# Designing a minibinder against the KEOPS subunit SPAC4H3.13

The target is SPAC4H3.13, a subunit of the EKC/KEOPS complex from Schizosaccharomyces.

Target sequence: MSEMIVLPHKVTVKVPLASRVDAERCLQVLAPDRELKEELVQRNLFVDDNYLVVNYSCSSARMTRVTVNSLFENLYLIIDTMHELSSL

The binder is an 89-residue helical miniprotein.

Starting design: DEEAYGFFELAQLIAAYKNNKNLPPEEREKLKKEVIRAFLKYVLKLARNGKLDAYSVKLIIRLYAAIFDYDYDEIKEMYEEIEEEEEEQ

Predicted starting complex, target first:
Amino acid sequence: MSEMIVLPHKVTVKVPLASRVDAERCLQVLAPDRELKEELVQRNLFVDDNYLVVNYSCSSARMTRVTVNSLFENLYLIIDTMHELSSL
Amino acid sequence: DEEAYGFFELAQLIAAYKNNKNLPPEEREKLKKEVIRAFLKYVLKLARNGKLDAYSVKLIIRLYAAIFDYDYDEIKEMYEEIEEEEEEQ
Repeated sequence: MSEMIVLPHKVTVKVPLASRVDAERCLQVLAPDRELKEELVQRNLFVDDNYLVVNYSCSSARMTRVTVNSLFENLYLIIDTMHELSSL
Repeated sequence: DEEAYGFFELAQLIAAYKNNKNLPPEEREKLKKEVIRAFLKYVLKLARNGKLDAYSVKLIIRLYAAIFDYDYDEIKEMYEEIEEEEEEQ
């Protein structure tokens, strides 16, 4: 019991980026951060073609909404910054 | 607007970096660092104007490190140097 973490709420988010390079950059930027608590949220990220794929396992629906909202806030910042760097 | 002027200056630095591929490697590296420093000065301005919180700055520094092929700590140190320079004004 105490060695098993049960996280029954699962969500997959697939984010299309302009290229595989952009998806790899998003992964590189987001991967170092650890979720708040392993008993509440676990996260797995990888790149598939031009998609960043984020798998969440969460303790509750509320925790799922919180962590997915946080992901999107961070992604908007990263994507906007990449666009600023590509504009001349 | 200062953001528009900063964008033009940055675009000129990027073009200079792209157009001077024949420079010795050490001179090209200096231009690359000038480009990065210009980006970081803009980030600092946004942060001081309340437009970016500390975590957002951290994400941007990670992104610049990835894009320009530097270590995170190298970009972070450049940012901190700029902070110190502008506090002495």

The site spans two stretches of the target. One has helical residues R25, Q28 and V29, followed by P32 and D33 in a loop. The other runs along a helix from E73 to L85 and ends in loop residues S87 and L88.

All structures here are computed, and every effect on binding is a prediction from the modelled interface, not a measurement. Each round makes substitutions in the binder and is compared with the baseline, the best design so far.

## Helix 3 and its neighbours

Round 1 makes L59M+L63A in the binder's helix 3. L59 rests against target V29, N74 and L77, and L63 against target V29, I78, T81 and M82. The result is a large predicted loss, with no reliable bound structure. Both leucines bridge the two stretches of the site, so shrinking one and making the other more flexible may loosen the central packing.

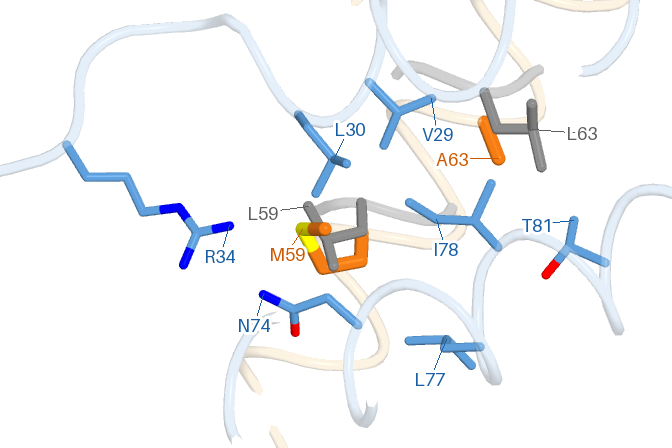
L59M+L63A near target V29, N74, L77, I78 and T81, with old side chains gray, new ones orange and target residues blue. Only one of the repeated predictions is pictured each time, with dashes for its possible hydrogen bonds; the description keeps to bonds found in a majority of the models.

Round 2 tries F7Y+L59E+I60F. F7, in helix 1, touches target L88, while L59 and I60 share target L77. Again the predicted loss is large, and the binder cannot be placed with confidence. Burying glutamate among nonpolar side chains is a plausible cause, although the aromatic substitutions may contribute.

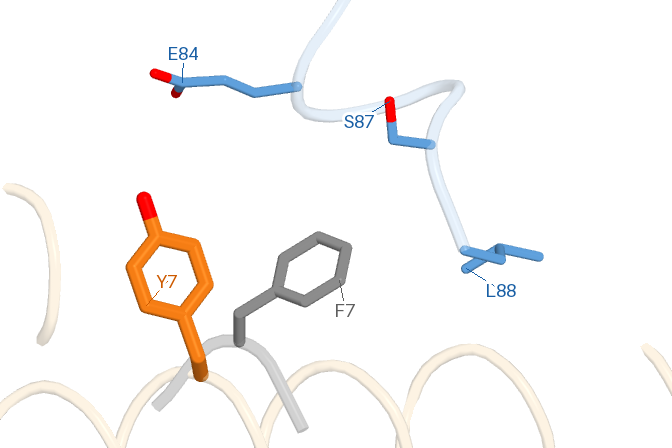
F7Y, overlaid on the baseline pose, near target E84, S87 and L88.

Round 3 tests Y55F+R62L. Y55 hydrogen-bonds to target D33. R62 forms a salt bridge with D33, hydrogen-bonds to the target backbone at V29 and lies against V29 and P32. A large predicted loss follows, without a dependable pose. Neither new side chain can donate a hydrogen bond, which probably leaves the aspartate without a partner.

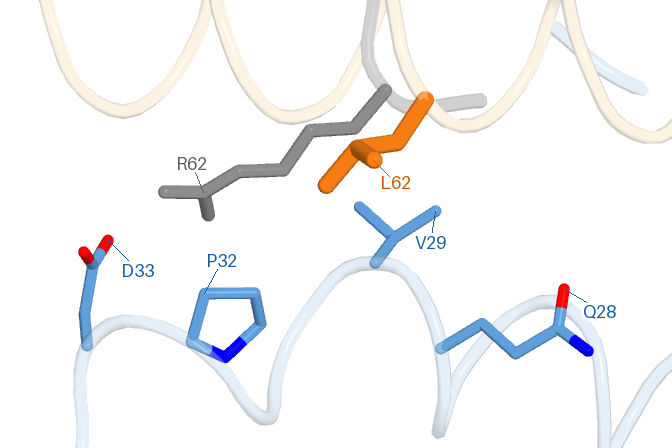
R62L beside target Q28, V29, P32 and D33.

Round 4 combines Y55Q+I67L, changing a partner of target D33 and the isoleucine that touches target R25 and L85. This too brings a large predicted loss and an uncertain placement. Both substitutions alter side-chain shape, but their effects cannot be separated here.

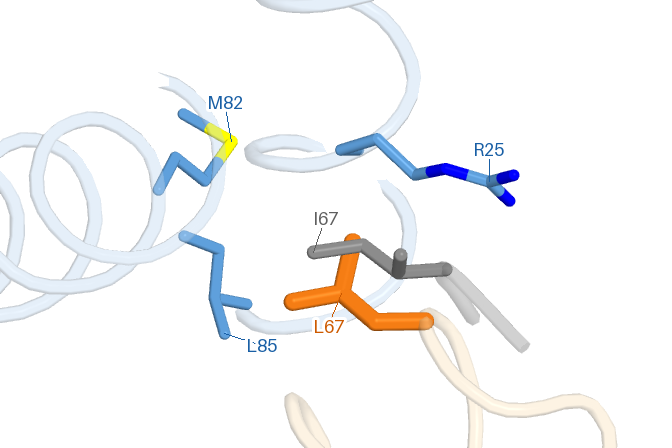
I67L among target R25, M82 and L85.

Round 5 makes I14L+Y55H+L59Q. I14, in helix 1, contacts target L88, Y55 bonds to target D33, and L59 covers target V29 and L77. The predicted loss is large, and no convincing complex emerges. One suspect is glutamine 59, a polar amide in a mostly greasy spot.

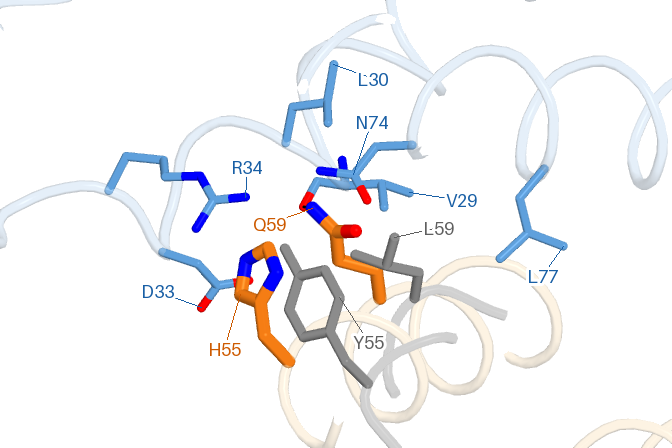
L59Q and Y55H near target V29, D33, N74 and L77.

Round 6 pairs K18Y+R62I. K18, in helix 1, only grazes target L88, whereas R62 bonds to target V29 and D33. The pair gives a large predicted loss with no trustworthy pose. As in round 3, a hydrocarbon side chain cannot replace arginine's polar bonds, which may explain the result.

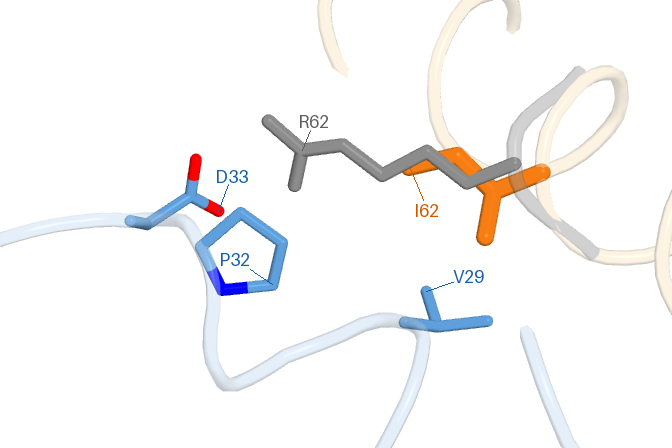
R62I, overlaid on the baseline pose, near target V29, P32 and D33.

Round 7 takes Y55H alone, replacing the tyrosine that touches and hydrogen-bonds to target D33. This is a predicted gain, and it becomes the baseline. Histidine keeps both interactions, while binder A66 slips away from target Q28. The smaller ring may sit more comfortably beside D33, though the contacts do not show why. The loss in round 5 therefore probably involves its other substitutions.

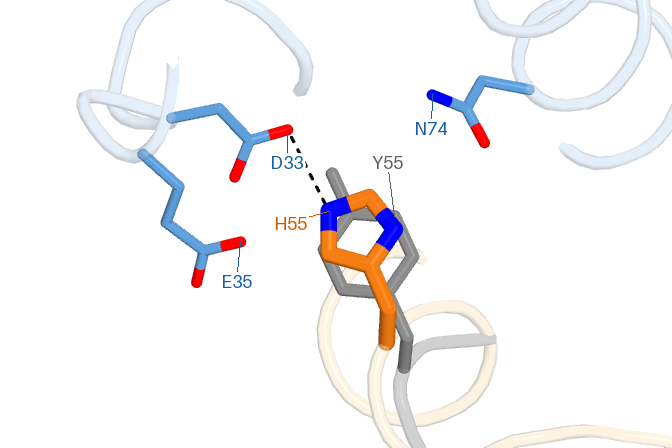
Y55H near target D33, E35 and N74.

Round 8 makes Y64F, where the helix 3 tyrosine leans on target L85. Predicted binding is essentially unchanged, so the baseline keeps Y64. Phenylalanine touches the same leucine, suggesting that the hydroxyl adds little.

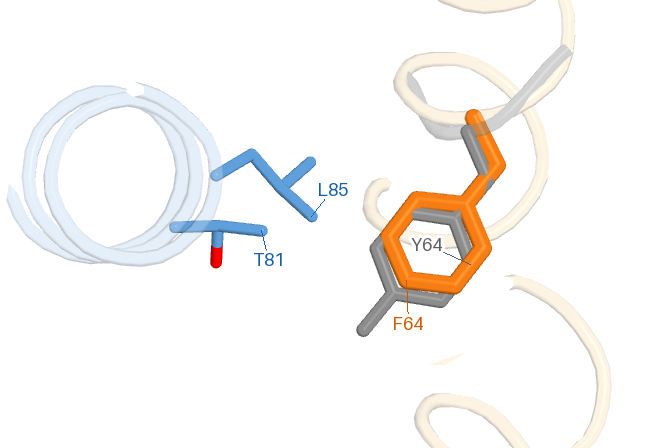
Y64F beside target T81 and L85.

Round 9 isolates I67L, at the contact with target R25 and L85. On its own it causes a large predicted loss. Leucine still reaches both residues, so the contacts offer no explanation. Isoleucine branches at the beta carbon and leucine one carbon farther out, and that difference in shape may matter here. This substitution could also account for round 4.

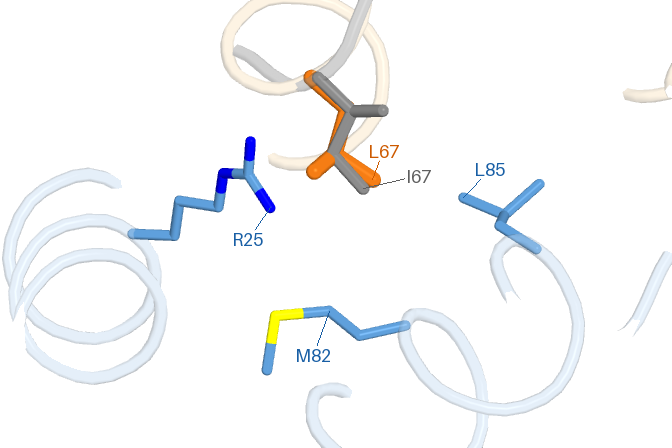
I67L with target R25, M82 and L85.

## The rim and the supporting helices

Round 10 introduces L46K+S56K. L46, in helix 2, has no lasting contact with the target, and S56, in helix 3, just brushes target L77. The pair yields a predicted gain, and both enter the baseline. K46 forms a salt bridge with target E84, and K56 forms one with target E73 while lying along L77. Lysine's long stem and positive tip seem to suit this acidic rim, but neither substitution can take sole credit.

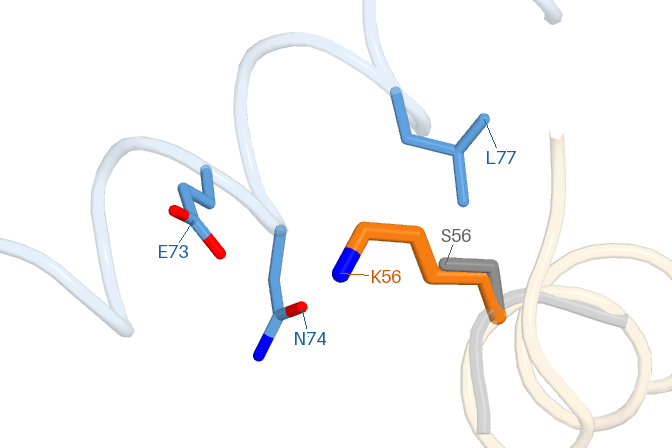
S56K near target E73, N74 and L77.

Round 11 makes K18E+F39S. In the current baseline, K18 touches target S87 and hydrogen-bonds to its backbone, and F39, in helix 2, covers target L85. The outcome is a predicted loss. E18 makes no steady contact and S39 hardly reaches L85, which binder I14 now touches and binder I67 leaves. Removing a hydrogen-bond donor and an aromatic cover together probably weakens this end of the interface.

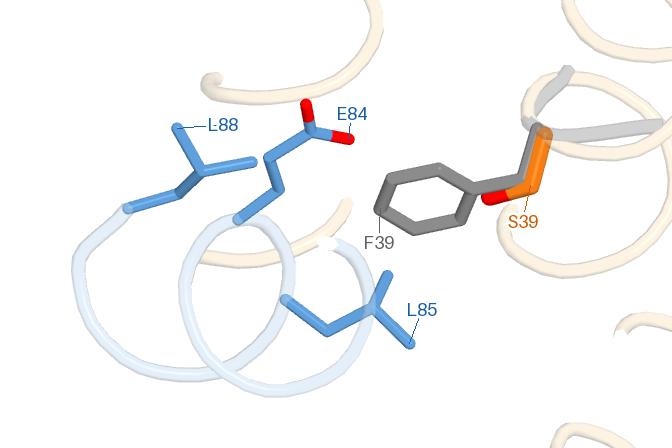
F39S near target E84, L85 and L88.

Round 12 tries L10F, at a helix 1 position with no persistent target contact. The prediction shows neither a clear gain nor a clear loss, and L10 stays. Phenylalanine does not engage the target either, which likely explains the indifference.

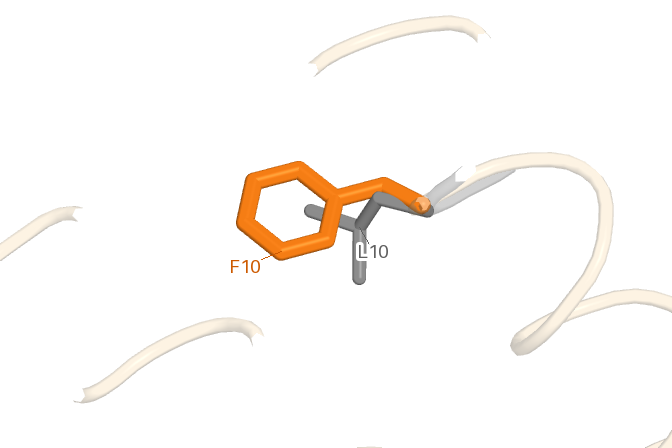
L10F, with no target residue close enough to be drawn.

Round 13 combines K56E+L59K+A66F. K56 pairs with target E73, L59 sits against target V29, N74 and L77, and A66 skims target Q28. Together they produce a large predicted loss. E56 still touches L77 but loses the salt bridge. K59 keeps leucine's neighbours and pairs with target D33, while binder H55 loses its hold on that aspartate. F66 reaches target R25 and Q28, and binder V35 meets target L88. These new contacts probably cannot offset an acid facing E73 and a charge in the nonpolar centre.

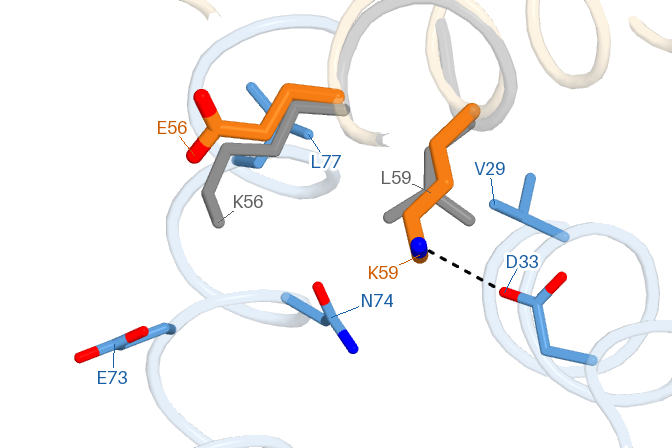
L59K and K56E among target V29, D33, E73, N74 and L77.

## The target's C-terminal end and the contacts leading to it

Round 14 tests K18V+V35A+H55Y. K18 bonds to the target backbone at S87, V35 in helix 2 lightly touches target L88, and H55 bonds to target D33. A predicted loss results. V18 and A35 make no steady contact, while Y55 retains the D33 bond. Binder F8 picks up target E84, but binder I14 leaves target L88 and binder Y64 leaves target T81. Undoing round 7 may explain the loss, as may the thinner contact around the target's tail.

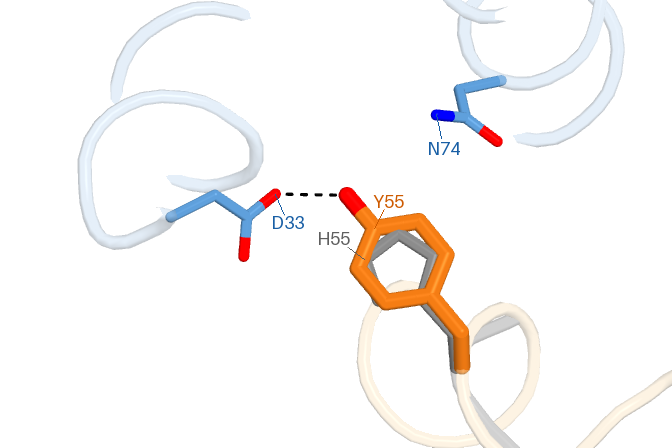
H55Y beside target D33 and N74.

Round 15 makes I14S+K18E, changing the helix 1 residues that meet target L88 and S87, respectively. This is also a predicted loss. S14 still touches L88, but E18 loses the S87 bond, and binder Y64 and F68 pull away from target T81 and L85. The recurrence of K18E from round 11 suggests that an acid is unwelcome here, although it is never tested alone.

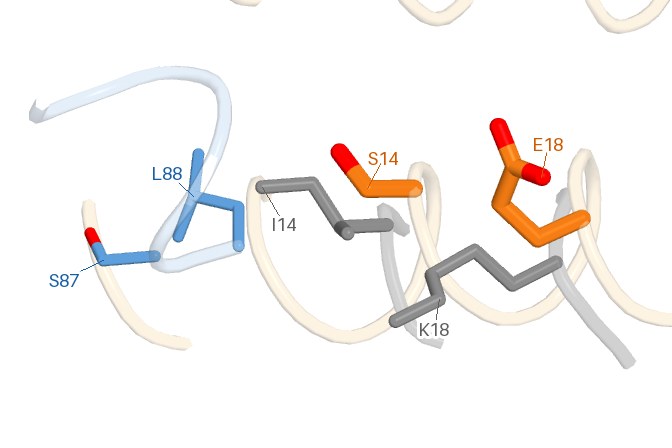
I14S+K18E near target S87 and L88.

Round 16 tries F39P+L52Y+F68L. F39 contacts target L85, the loop residue L52 grazes target L77, and F68 in helix 3 covers target L85 and L88. The predicted loss is large. Y52 settles against L77, but P39 and L68 have no stable target contact, and binder Y64 and I67 lose target T81 and L85, respectively. Removing both rings probably uncovers the target's leucines, and proline may also distort helix 2.

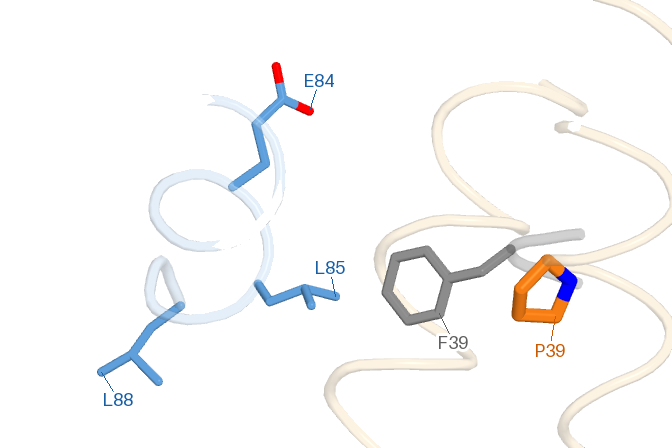
F39P near target E84, L85 and L88.

Round 17 applies K18L+I60N+R62P. K18 bonds to target S87, I60 rests on target L77, and R62 holds target V29, P32 and D33. The variant suffers a large predicted loss and has no credible bound arrangement. It gives up polar bonds, makes a nonpolar contact polar and puts proline inside helix 3, and any of these could be responsible.

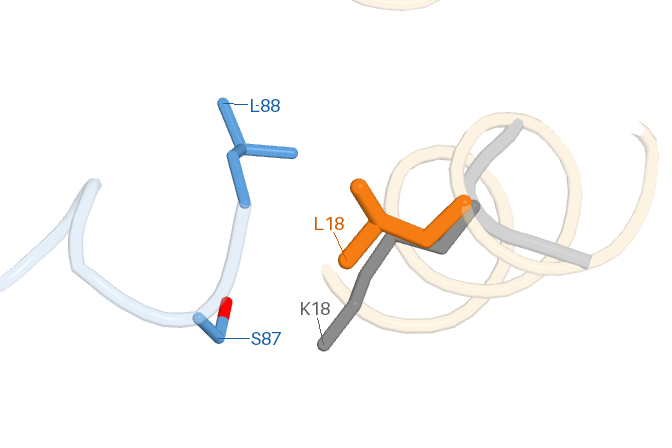
K18L, overlaid on the baseline pose, near target S87 and L88.

Round 18 makes I14K alone, at the helix 1 contact with target L88. Predicted binding stays about level, so the substitution is not kept. Lysine still touches L88 and adds hydrogen bonds to target S87 and the backbone of target E84. Such bonds at an exposed edge may do little more than replace bonds to water.

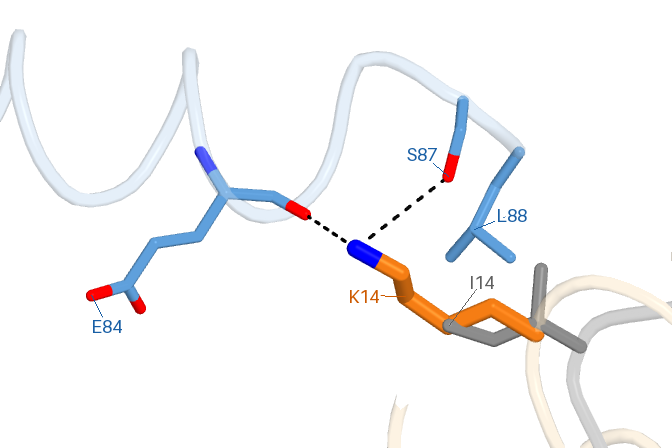
I14K near target E84, S87 and L88.

Round 19 tests I14K+A66L+I67V. I14 touches target L88, A66 barely reaches target Q28, and I67 meets target R25 and L85. The combination gives a predicted gain, and all three are kept. K14 contacts L88 without the hydrogen bonds of round 18, L66 lies against Q28, and V67 retains R25 and L85. Since I14K alone is neutral, the gain probably depends on at least one helix 3 substitution. Leucine may fill space beside Q28, while valine preserves the beta branching that I67L removes.

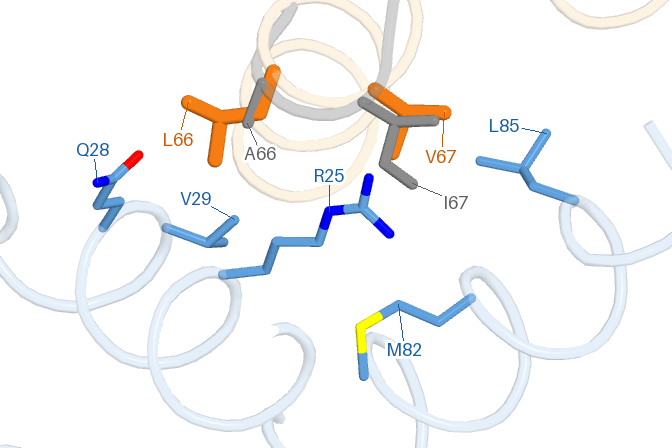
I67V and A66L among target R25, Q28, V29, M82 and L85.

## The assembled interface

The round 19 design is the best overall, with a confidently modelled interface and a large predicted gain over the start. It carries I14K+L46K+Y55H+S56K+A66L+I67V.

Final design: DEEAYGFFELAQLKAAYKNNKNLPPEEREKLKKEVIRAFLKYVLKKARNGKLDAHKVKLIIRLYALVFDYDYDEIKEMYEEIEEEEEEQ

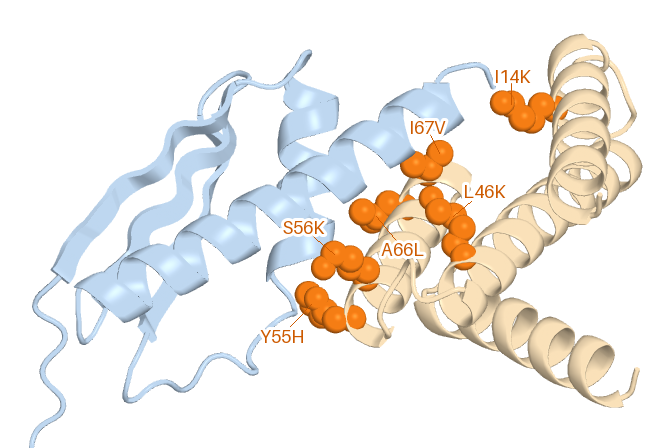
The final complex, with the target pale blue, the binder pale orange and side chains that differ from the start as orange spheres.

## What this target wants

The predictions favor a nonpolar centre on the binder's helix 3, with L59, I60 and L63 covering target V29, L77, T81 and M82. Farther along, they favor aromatic rings at binder 39, 64 and 68 around target L85 and L88, with either tyrosine or phenylalanine at 64. Binder 67 appears to want a beta-branched side chain, and leucine at 66 accompanies valine there in the best design.

Around that centre, the predictions favor partners for the target's acids: binder H55 and R62 for D33, and binder K56 for E73. Lysines at binder 18 and 46 are reasonable to keep, but their bonds to target S87 and E84 are not steady features of the final model. Binder 14 accepts isoleucine or lysine, and binder 10 accepts leucine or phenylalanine.

The clearest thing to avoid is leucine at binder 67, which gives a large predicted loss by itself. Evidence from combined substitutions also argues against polar or charged residues at 59, acids at 18 and 56, proline in the helices, and removing R62 or the rings at 39 and 68. Extra contacts alone do not ensure a predicted gain, so the predictions favor adding them where the central packing and the bonds to target D33 stay intact.